# Fitting an antibody to a bacterial Dabb family protein

This site on a bacterial Dabb family protein mixes nonpolar side chains with lysines and glutamates on a mostly helical surface. A binder must cover the greasy parts without stripping water from charges it cannot pair. All structures and outcomes here are computed predictions, plausible but untested by experiment.

Target sequence: MITHIVFFKLVESSPEIVQAVQEMLLSMQGKIPQLLHLEVGVDLVKSDRSYDLALVTRFASLGDLQTYQLHPYHAETVVPFVKKIAKSSVTVDYENK

Starting antibody Fv: VH: QVQLVQSGAEVKKPGASVKVSCKAFGYTFTDYFLHWVRQAPGQGLEWVGWIMLRSGVTNYAQKFQGRVTMTRDTSISTAYMELSRLRSDDTAVYYCARFDFPNEDKPADDYWGQGTMVTVSS VL: DIQMTQSPSSVSASVGDRVTIACRASQSEILTLNWYQQRPGKAPQLLIYAASNLKSGVPSRFSGSGSGTDFTLTINSLQPEDFATYYCQQDYVLRWTFGGGTKLEIK

This is the structural model for those sequences.
Amino acid sequence: MITHIVFFKLVESSPEIVQAVQEMLLSMQGKIPQLLHLEVGVDLVKSDRSYDLALVTRFASLGDLQTYQLHPYHAETVVPFVKKIAKSSVTVDYENK
Amino acid sequence: QVQLVQSGAEVKKPGASVKVSCKAFGYTFTDYFLHWVRQAPGQGLEWVGWIMLRSGVTNYAQKFQGRVTMTRDTSISTAYMELSRLRSDDTAVYYCARFDFPNEDKPADDYWGQGTMVTVSS
Amino acid sequence: DIQMTQSPSSVSASVGDRVTIACRASQSEILTLNWYQQRPGKAPQLLIYAASNLKSGVPSRFSGSGSGTDFTLTINSLQPEDFATYYCQQDYVLRWTFGGGTKLEIK
Repeated sequence: MITHIVFFKLVESSPEIVQAVQEMLLSMQGKIPQLLHLEVGVDLVKSDRSYDLALVTRFASLGDLQTYQLHPYHAETVVPFVKKIAKSSVTVDYENK
Repeated sequence: QVQLVQSGAEVKKPGASVKVSCKAFGYTFTDYFLHWVRQAPGQGLEWVGWIMLRSGVTNYAQKFQGRVTMTRDTSISTAYMELSRLRSDDTAVYYCARFDFPNEDKPADDYWGQGTMVTVSS
Repeated sequence: DIQMTQSPSSVSASVGDRVTIACRASQSEILTLNWYQQRPGKAPQLLIYAASNLKSGVPSRFSGSGSGTDFTLTINSLQPEDFATYYCQQDYVLRWTFGGGTKLEIK
């Protein structure tokens, strides 16, 4: 089991923009067979080191993660949208034991 | 073929409301944003706002905040823009538009409705 | 509030001429600058995206350049179908702002 986590910092973090990003990420549910777990959280603490959203996804293998990343809905719809709004992102990929 | 078809011309009096429709064909309606843009006779283009068609989340230009409401009915692939408390300077052609962001090898693209003339007169 | 200043407001030119249209943005943060062509009685159509990329099917006589706050659209060797109104458009976090337009007329 592979966990893929992404934190997004947005150019603008108004409630309607945050909600739009969250809904776009959640729209992958049921569209990508390899996506075993999908969670999108909005930061509550808003400290100087906080990002605005977290994406938590899980896959059976690194191969399935790559298939997800190349999936047309992810690559052509989700990624271009998020890239227009995100200032930066950071990621961690790890294996669950 | 992707196509956006708008409702017909409207004539309204000051103080009334108008609701313009935009019906989508040839694509999965809920996968996209829809922008609304207007153009007064002989004038330039003015962005009104957008709606995320899956969720109904909206963002409006400040000028229209409080007078515009954008909605959709996903069961008939139709978006709506309602403008209230109409004034004579709301006389314009109103367009709906879809903009497809580029990615690595796919260029950007756009699709526009034919426009809906809204005339506000006494 | 982002402002887009477009110049000239109109230009008169002949078939075969080279025309340059300027667009200035009030700020440059995460700015996507697009150009649209609008023929009389028609909806606008995307011409150039992200300052310099031609939309599919747009002739190579069109080019865009610029960065930061200053952008140009150039049309080399004008054709009869190029007489239209041109708009620059800025996309800032999905909020659009259009320039005032440049009407290109036959001399």

Numbering is sequential along each chain. Antibody residues are marked heavy or light; all others belong to the target. Each candidate is made from and compared with the reference, the best design so far.

## The central helices

What happens with heavy W50S, at a CDR-H2 tryptophan that only grazes I17 and A20?

Result: The modelled interface deteriorates sharply, leaving no reliable pose. So little contact hardly explains this; the large ring may support neighbouring loops.

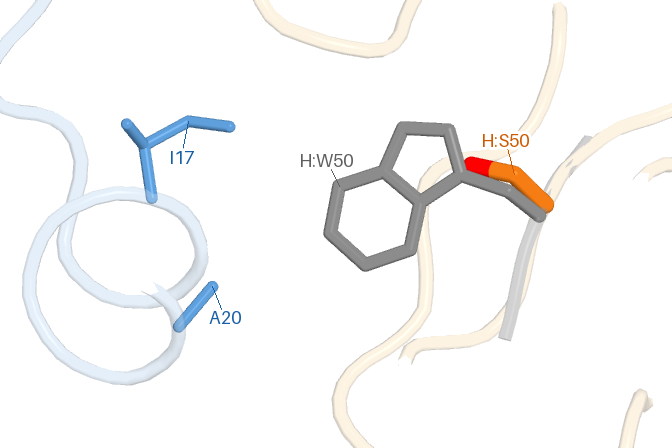
Heavy W50S is overlaid on the reference pose near I17 and A20, with the old side chain gray, the new orange and target residues blue. Only one of the repeated predictions is pictured each time, with dashes for its possible hydrogen bonds; only those that persist from model to model count as bonds in the text.

Heavy V57 lies against E16 and Q19, and light L94 against F81 and I85. How do heavy V57N and light L94D fare together?

Result: Predicted affinity decreases greatly, and placement is uncertain. Burying aspartate against nonpolar residues is probably costly, though either mutation could be responsible.

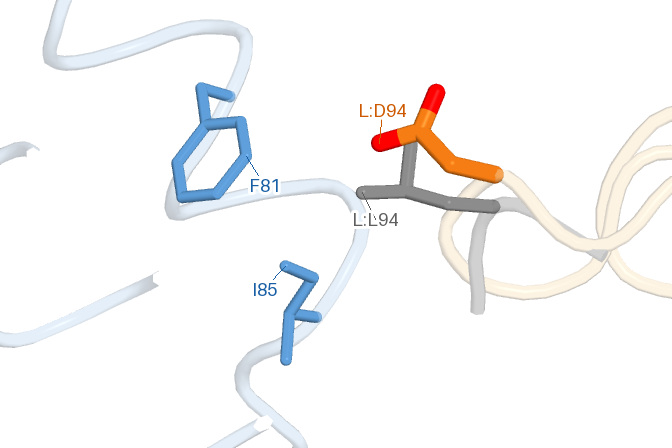
Light L94D is overlaid on the reference pose beside F81 and I85.

What about light L94V, at that same CDR-L3 contact with F81 and I85?

Result: This candidate scores above the reference and replaces it. Valine keeps both contacts and adds K84. Heavy W50 and heavy M52 now reach F81, and heavy R54 hydrogen-bonds to the S27 backbone, suggesting that the shorter side chain lets the antibody settle differently.

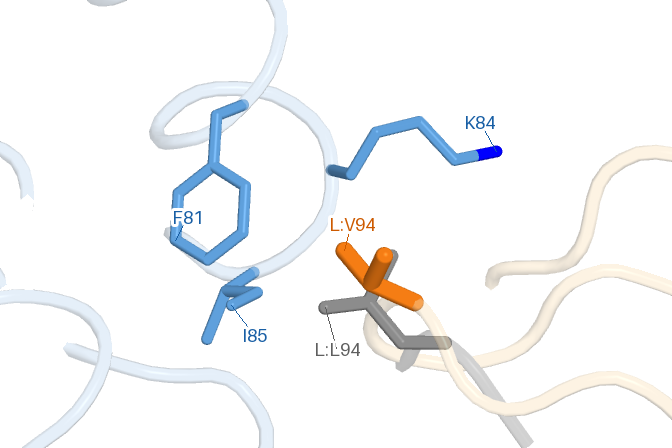
Light L94V is shown with F81, K84 and I85.

Light Y92 rests on V11. What follows from light Y92R plus light V94L, which restores leucine where valine meets F81, K84 and I85?

Result: The pair is predicted to be very harmful. Arginine trades V11 for a salt bridge with E12, and the contacts gained with valine disappear. The new charge pair apparently cannot repay these losses.

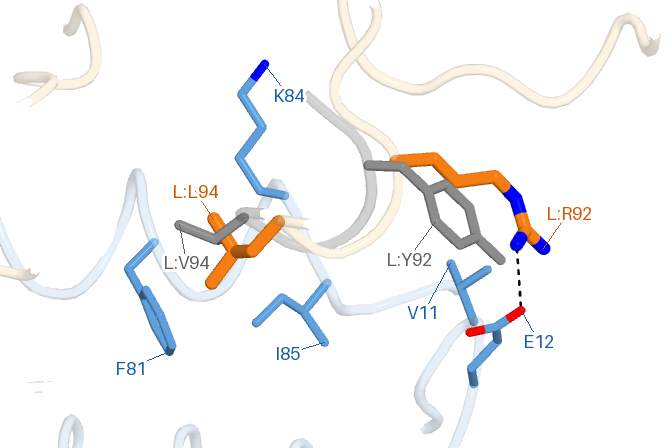
Light Y92R and light V94L appear with V11, E12, F81, K84 and I85.

Heavy F101 in CDR-H3 covers P80, F81 and K84, while light D91 touches K84. What do heavy F101L and light D91Y do?

Result: Binding is far less likely, by the model, and no dependable pose emerges. Losing a broad ring, or replacing a small acid beside lysine with a bulky group, could each explain it.

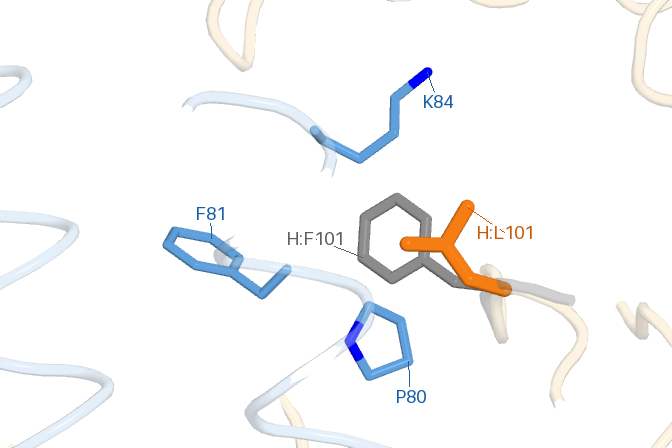
Heavy F101L is overlaid on the reference pose with P80, F81 and K84.

## The light-chain loops and their neighbours

How does light Y92L alone affect a position that leans on V11?

Result: It scores far below the reference, without a trustworthy pose. Being nonpolar seems insufficient here; tyrosine's shape or hydroxyl may matter.

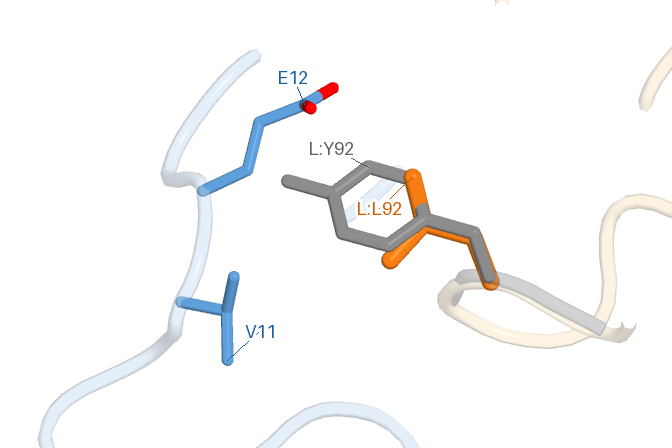
Light Y92L is overlaid on the reference pose near V11 and E12.

Neither heavy F99 in CDR-H3 nor light I30 in CDR-L1 touches the target consistently in the reference. What comes of heavy F99E with light I30Y?

Result: The modelled interface improves, and both mutations carry forward. Tyrosine spans V11 and K87, while glutamate finds no lasting partner. Heavy D105 gains a salt bridge with K83, and heavy K106 a hydrogen bond to the E76 backbone, although the heavy-chain contacts gained with light L94V disappear. The ring's reach may help, but its contribution is not isolated.

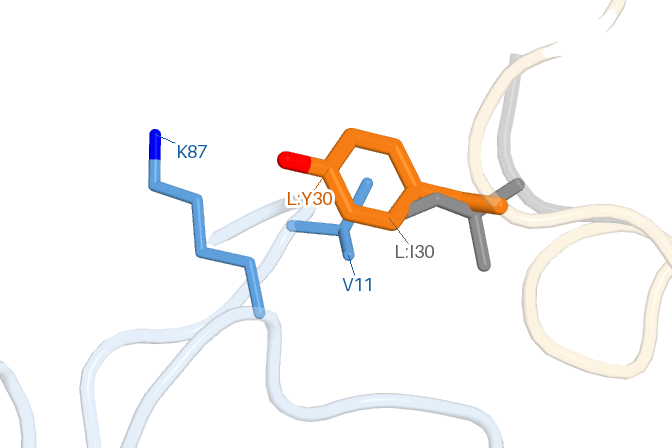
Light I30Y is shown with V11 and K87.

Heavy V57 now contacts E16, Q19 and A20, and light D91 forms a salt bridge with K84. What is the effect of heavy V57T with light D91N?

Result: Predicted affinity decreases steeply. Threonine hydrogen-bonds to Q19 but leaves E16 and A20, and neutral asparagine only brushes K84. The heavy D105 bridge to K83 also goes. Lost packing and charge pairing probably outweigh the new bond.

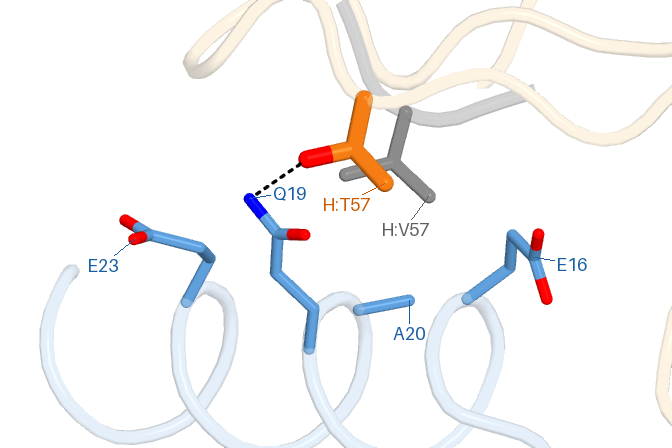
Heavy V57T appears among E16, Q19, A20 and E23.

Heavy W50 still just skims I17 and A20. How does heavy W50I fare?

Result: It is predicted to be very harmful, and the pose is unresolved. Neither serine nor isoleucine substitutes, consistent with a structural role for tryptophan.

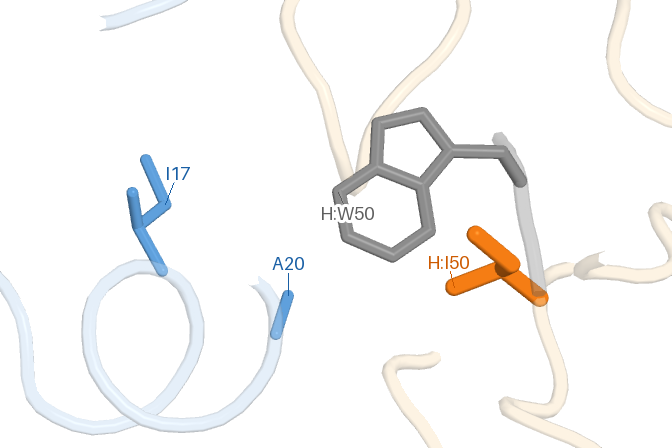
Heavy W50I is shown beside I17 and A20.

What does light D91E do to the acid paired with K84?

Result: Predicted affinity is about unchanged, and the reference stays. Glutamate touches K84 without the salt bridge; keeping negative charge nearby may suffice.

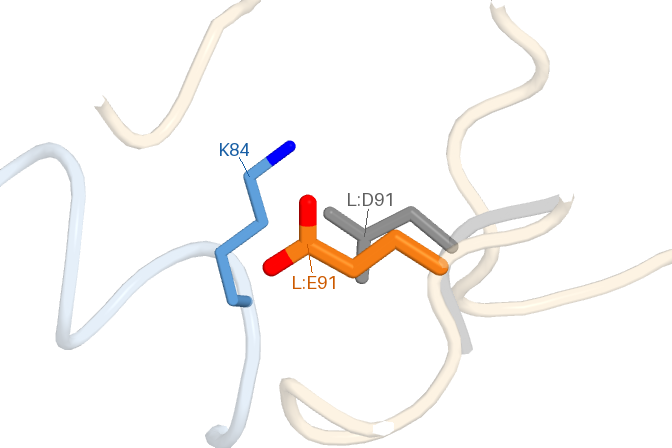
Light D91E is drawn with K84.

With light Y30 now sharing V11 with light Y92, what does light Y92L do?

Result: Again the modelled interface deteriorates severely, with no settled pose. The added tyrosine apparently cannot stand in for this one.

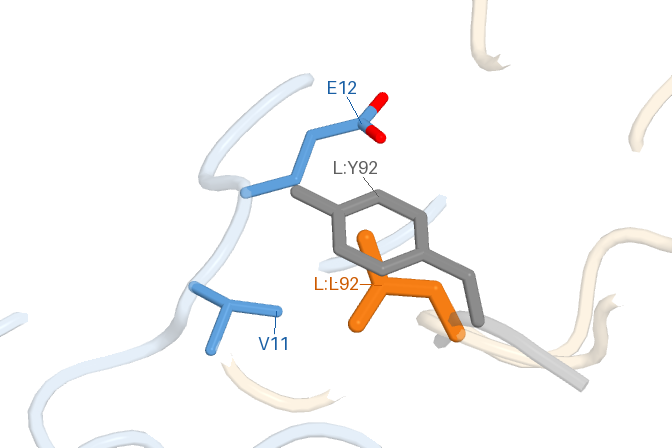
Light Y92L appears beside V11 and E12.

## CDR-H2 and the flanking contacts

Heavy M52 stretches across A20, E23 and M24. What happens with heavy M52L?

Result: The candidate scores far below the reference. Leucine retains only A20, and heavy K106 loses its bond to E76, although heavy E99 gains a salt bridge with K84. Methionine's flexible, unbranched chain probably reaches where leucine cannot.

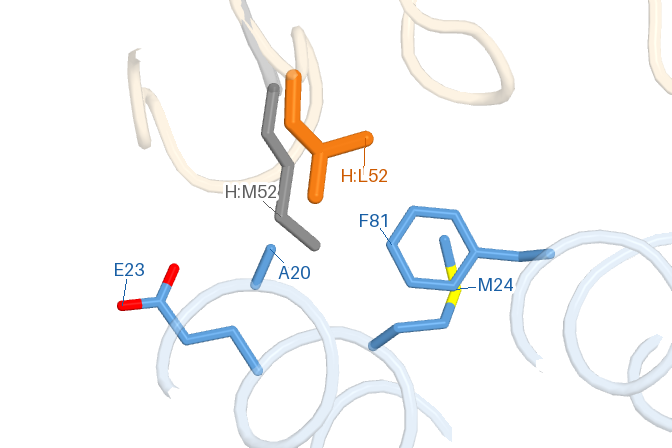
Heavy M52L is shown with A20, E23, M24 and F81.

Heavy R54 touches S27 near the similarly charged K31, and heavy K106 bonds to the E76 backbone. How do heavy R54L and heavy K106I fare?

Result: The pair is predicted to be harmless but is not kept. Leucine holds S27, and isoleucine meets P80. Relief from repulsion may offset the lost hydrogen bond.

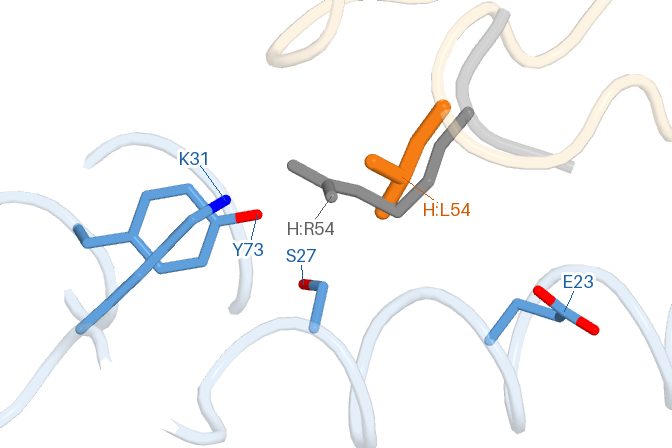
Heavy R54L appears with E23, S27, K31 and Y73.

What about heavy M52K, over A20, E23 and M24, together with heavy D105W, at the salt bridge to K83?

Result: By the model, this candidate is much less likely to bind, and its placement is unclear. Burying lysine's charge or removing the partner of K83 could be responsible.

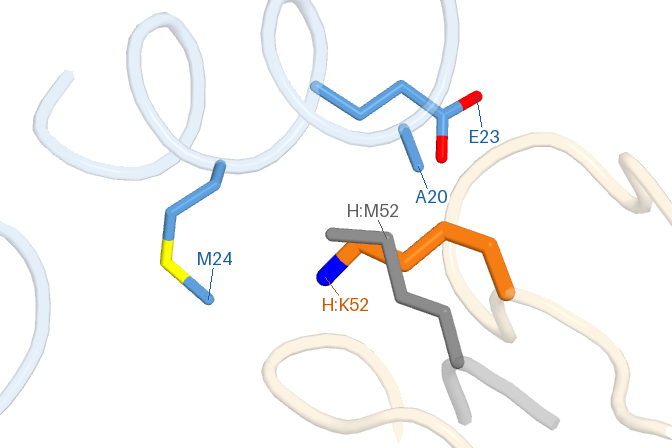
Heavy M52K is drawn with A20, E23 and M24.

Heavy R54 remains beside S27 and K31, and light V94 against F81, K84 and I85. What follows from heavy R54I with light V94L?

Result: Predicted affinity increases, making this the reference. Isoleucine lightly touches S27 and K31, leucine keeps valine's partners, and light V93 gains I17. Removing repulsion may help, but neither mutation is tested alone here. Unlike in earlier designs, leucine reaches K84, so its value may depend on its surroundings.

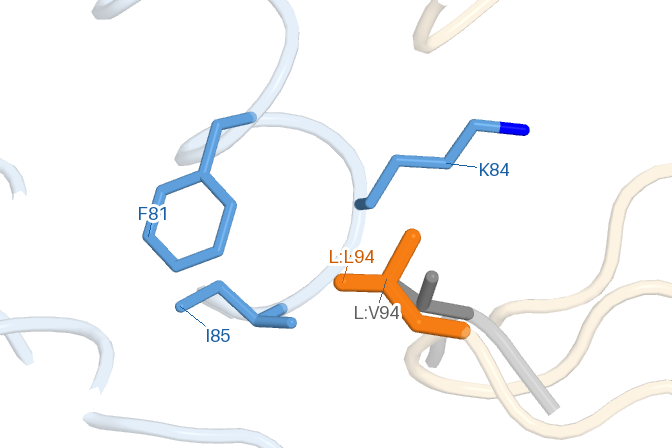
Light V94L is shown against F81, K84 and I85.

## Around the target's K84

Heavy F101 sits on P80 and F81, while light R95 has no regular target contact. What do heavy F101M and light R95H do?

Result: The modelled interface deteriorates. Methionine keeps only F81, histidine stays unengaged, and heavy D31 loses its salt bridge with K31, though heavy E99 gains one with K84. A flat ring may cover this patch better.

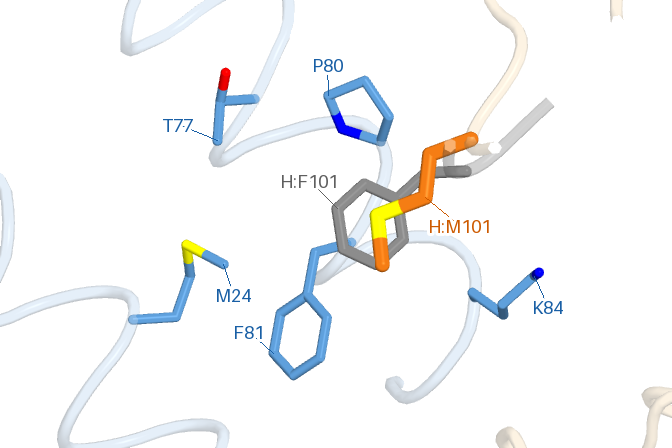
Heavy F101M appears with M24, T77, P80, F81 and K84.

Light T32 hydrogen-bonds to K84. How does light T32S fare?

Result: It scores about level with the reference, which stays. Serine scarcely reaches K84, suggesting that this bond contributes little.

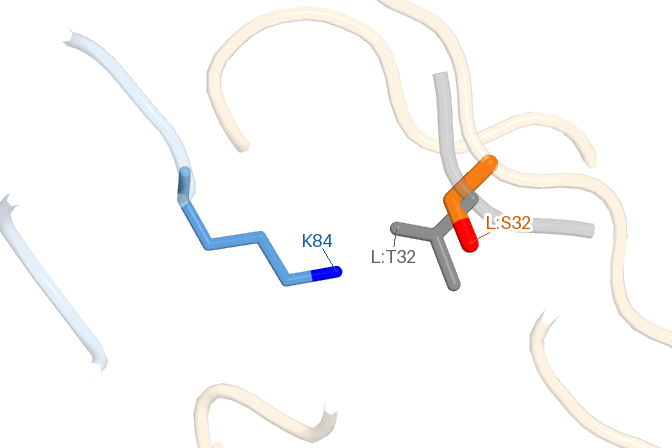
Light T32S is drawn beside K84.

Light Y30 spans V11 and K87, and light D91 pairs with K84. What comes of light Y30R with light D91G?

Result: The combination is predicted to be harmful. Arginine keeps V11 and hydrogen-bonds to the backbone of K83 and A86, and light R95 pairs with E12. These gains seem not to cover the departure from K87 and glycine's loss of K84.

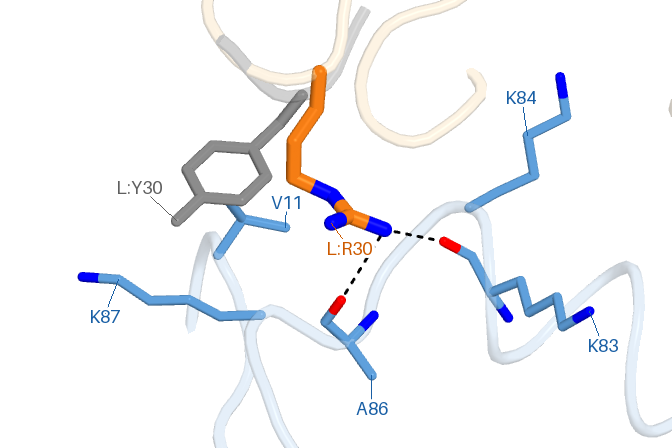
Light Y30R is shown with V11, K83, K84, A86 and K87.

## The whole interface

The best design combines heavy R54I, heavy F99E and light I30Y, with light L94 as at the start. It scores far above the starting design, and its interface is confidently predicted.

Final sequence: VH: QVQLVQSGAEVKKPGASVKVSCKAFGYTFTDYFLHWVRQAPGQGLEWVGWIMLISGVTNYAQKFQGRVTMTRDTSISTAYMELSRLRSDDTAVYYCAREDFPNEDKPADDYWGQGTMVTVSS VL: DIQMTQSPSSVSASVGDRVTIACRASQSEYLTLNWYQQRPGKAPQLLIYAASNLKSGVPSRFSGSGSGTDFTLTINSLQPEDFATYYCQQDYVLRWTFGGGTKLEIK

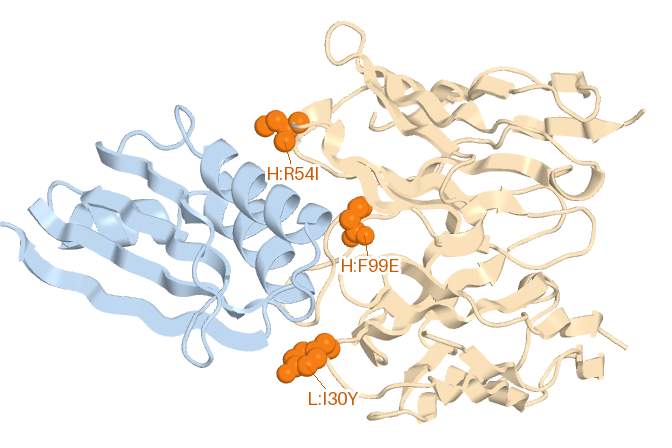
The final complex shows the target in pale blue, the antibody in pale orange and side chains that differ from the start as orange spheres.

The predictions favor closely fitted nonpolar contacts: methionine at heavy 52 across A20, E23 and M24, and tyrosine at light 92 on V11, along with tryptophan at heavy 50 despite its sparse contact. Light 94 suits valine or leucine against F81 and I85, depending on context. Paired mutations suggest, less firmly, phenylalanine at heavy 101, valine at heavy 57 and tyrosine at light 30.

Near the target's lysines, the predictions favor an acid at light 91 by K84 and, tentatively, an acid at heavy 105 by K83 and an uncharged residue at heavy 54 by K31. They argue against placing charges on the nonpolar patches, shrinking the aromatic residues that touch the target, or giving up packing for an extra polar bond.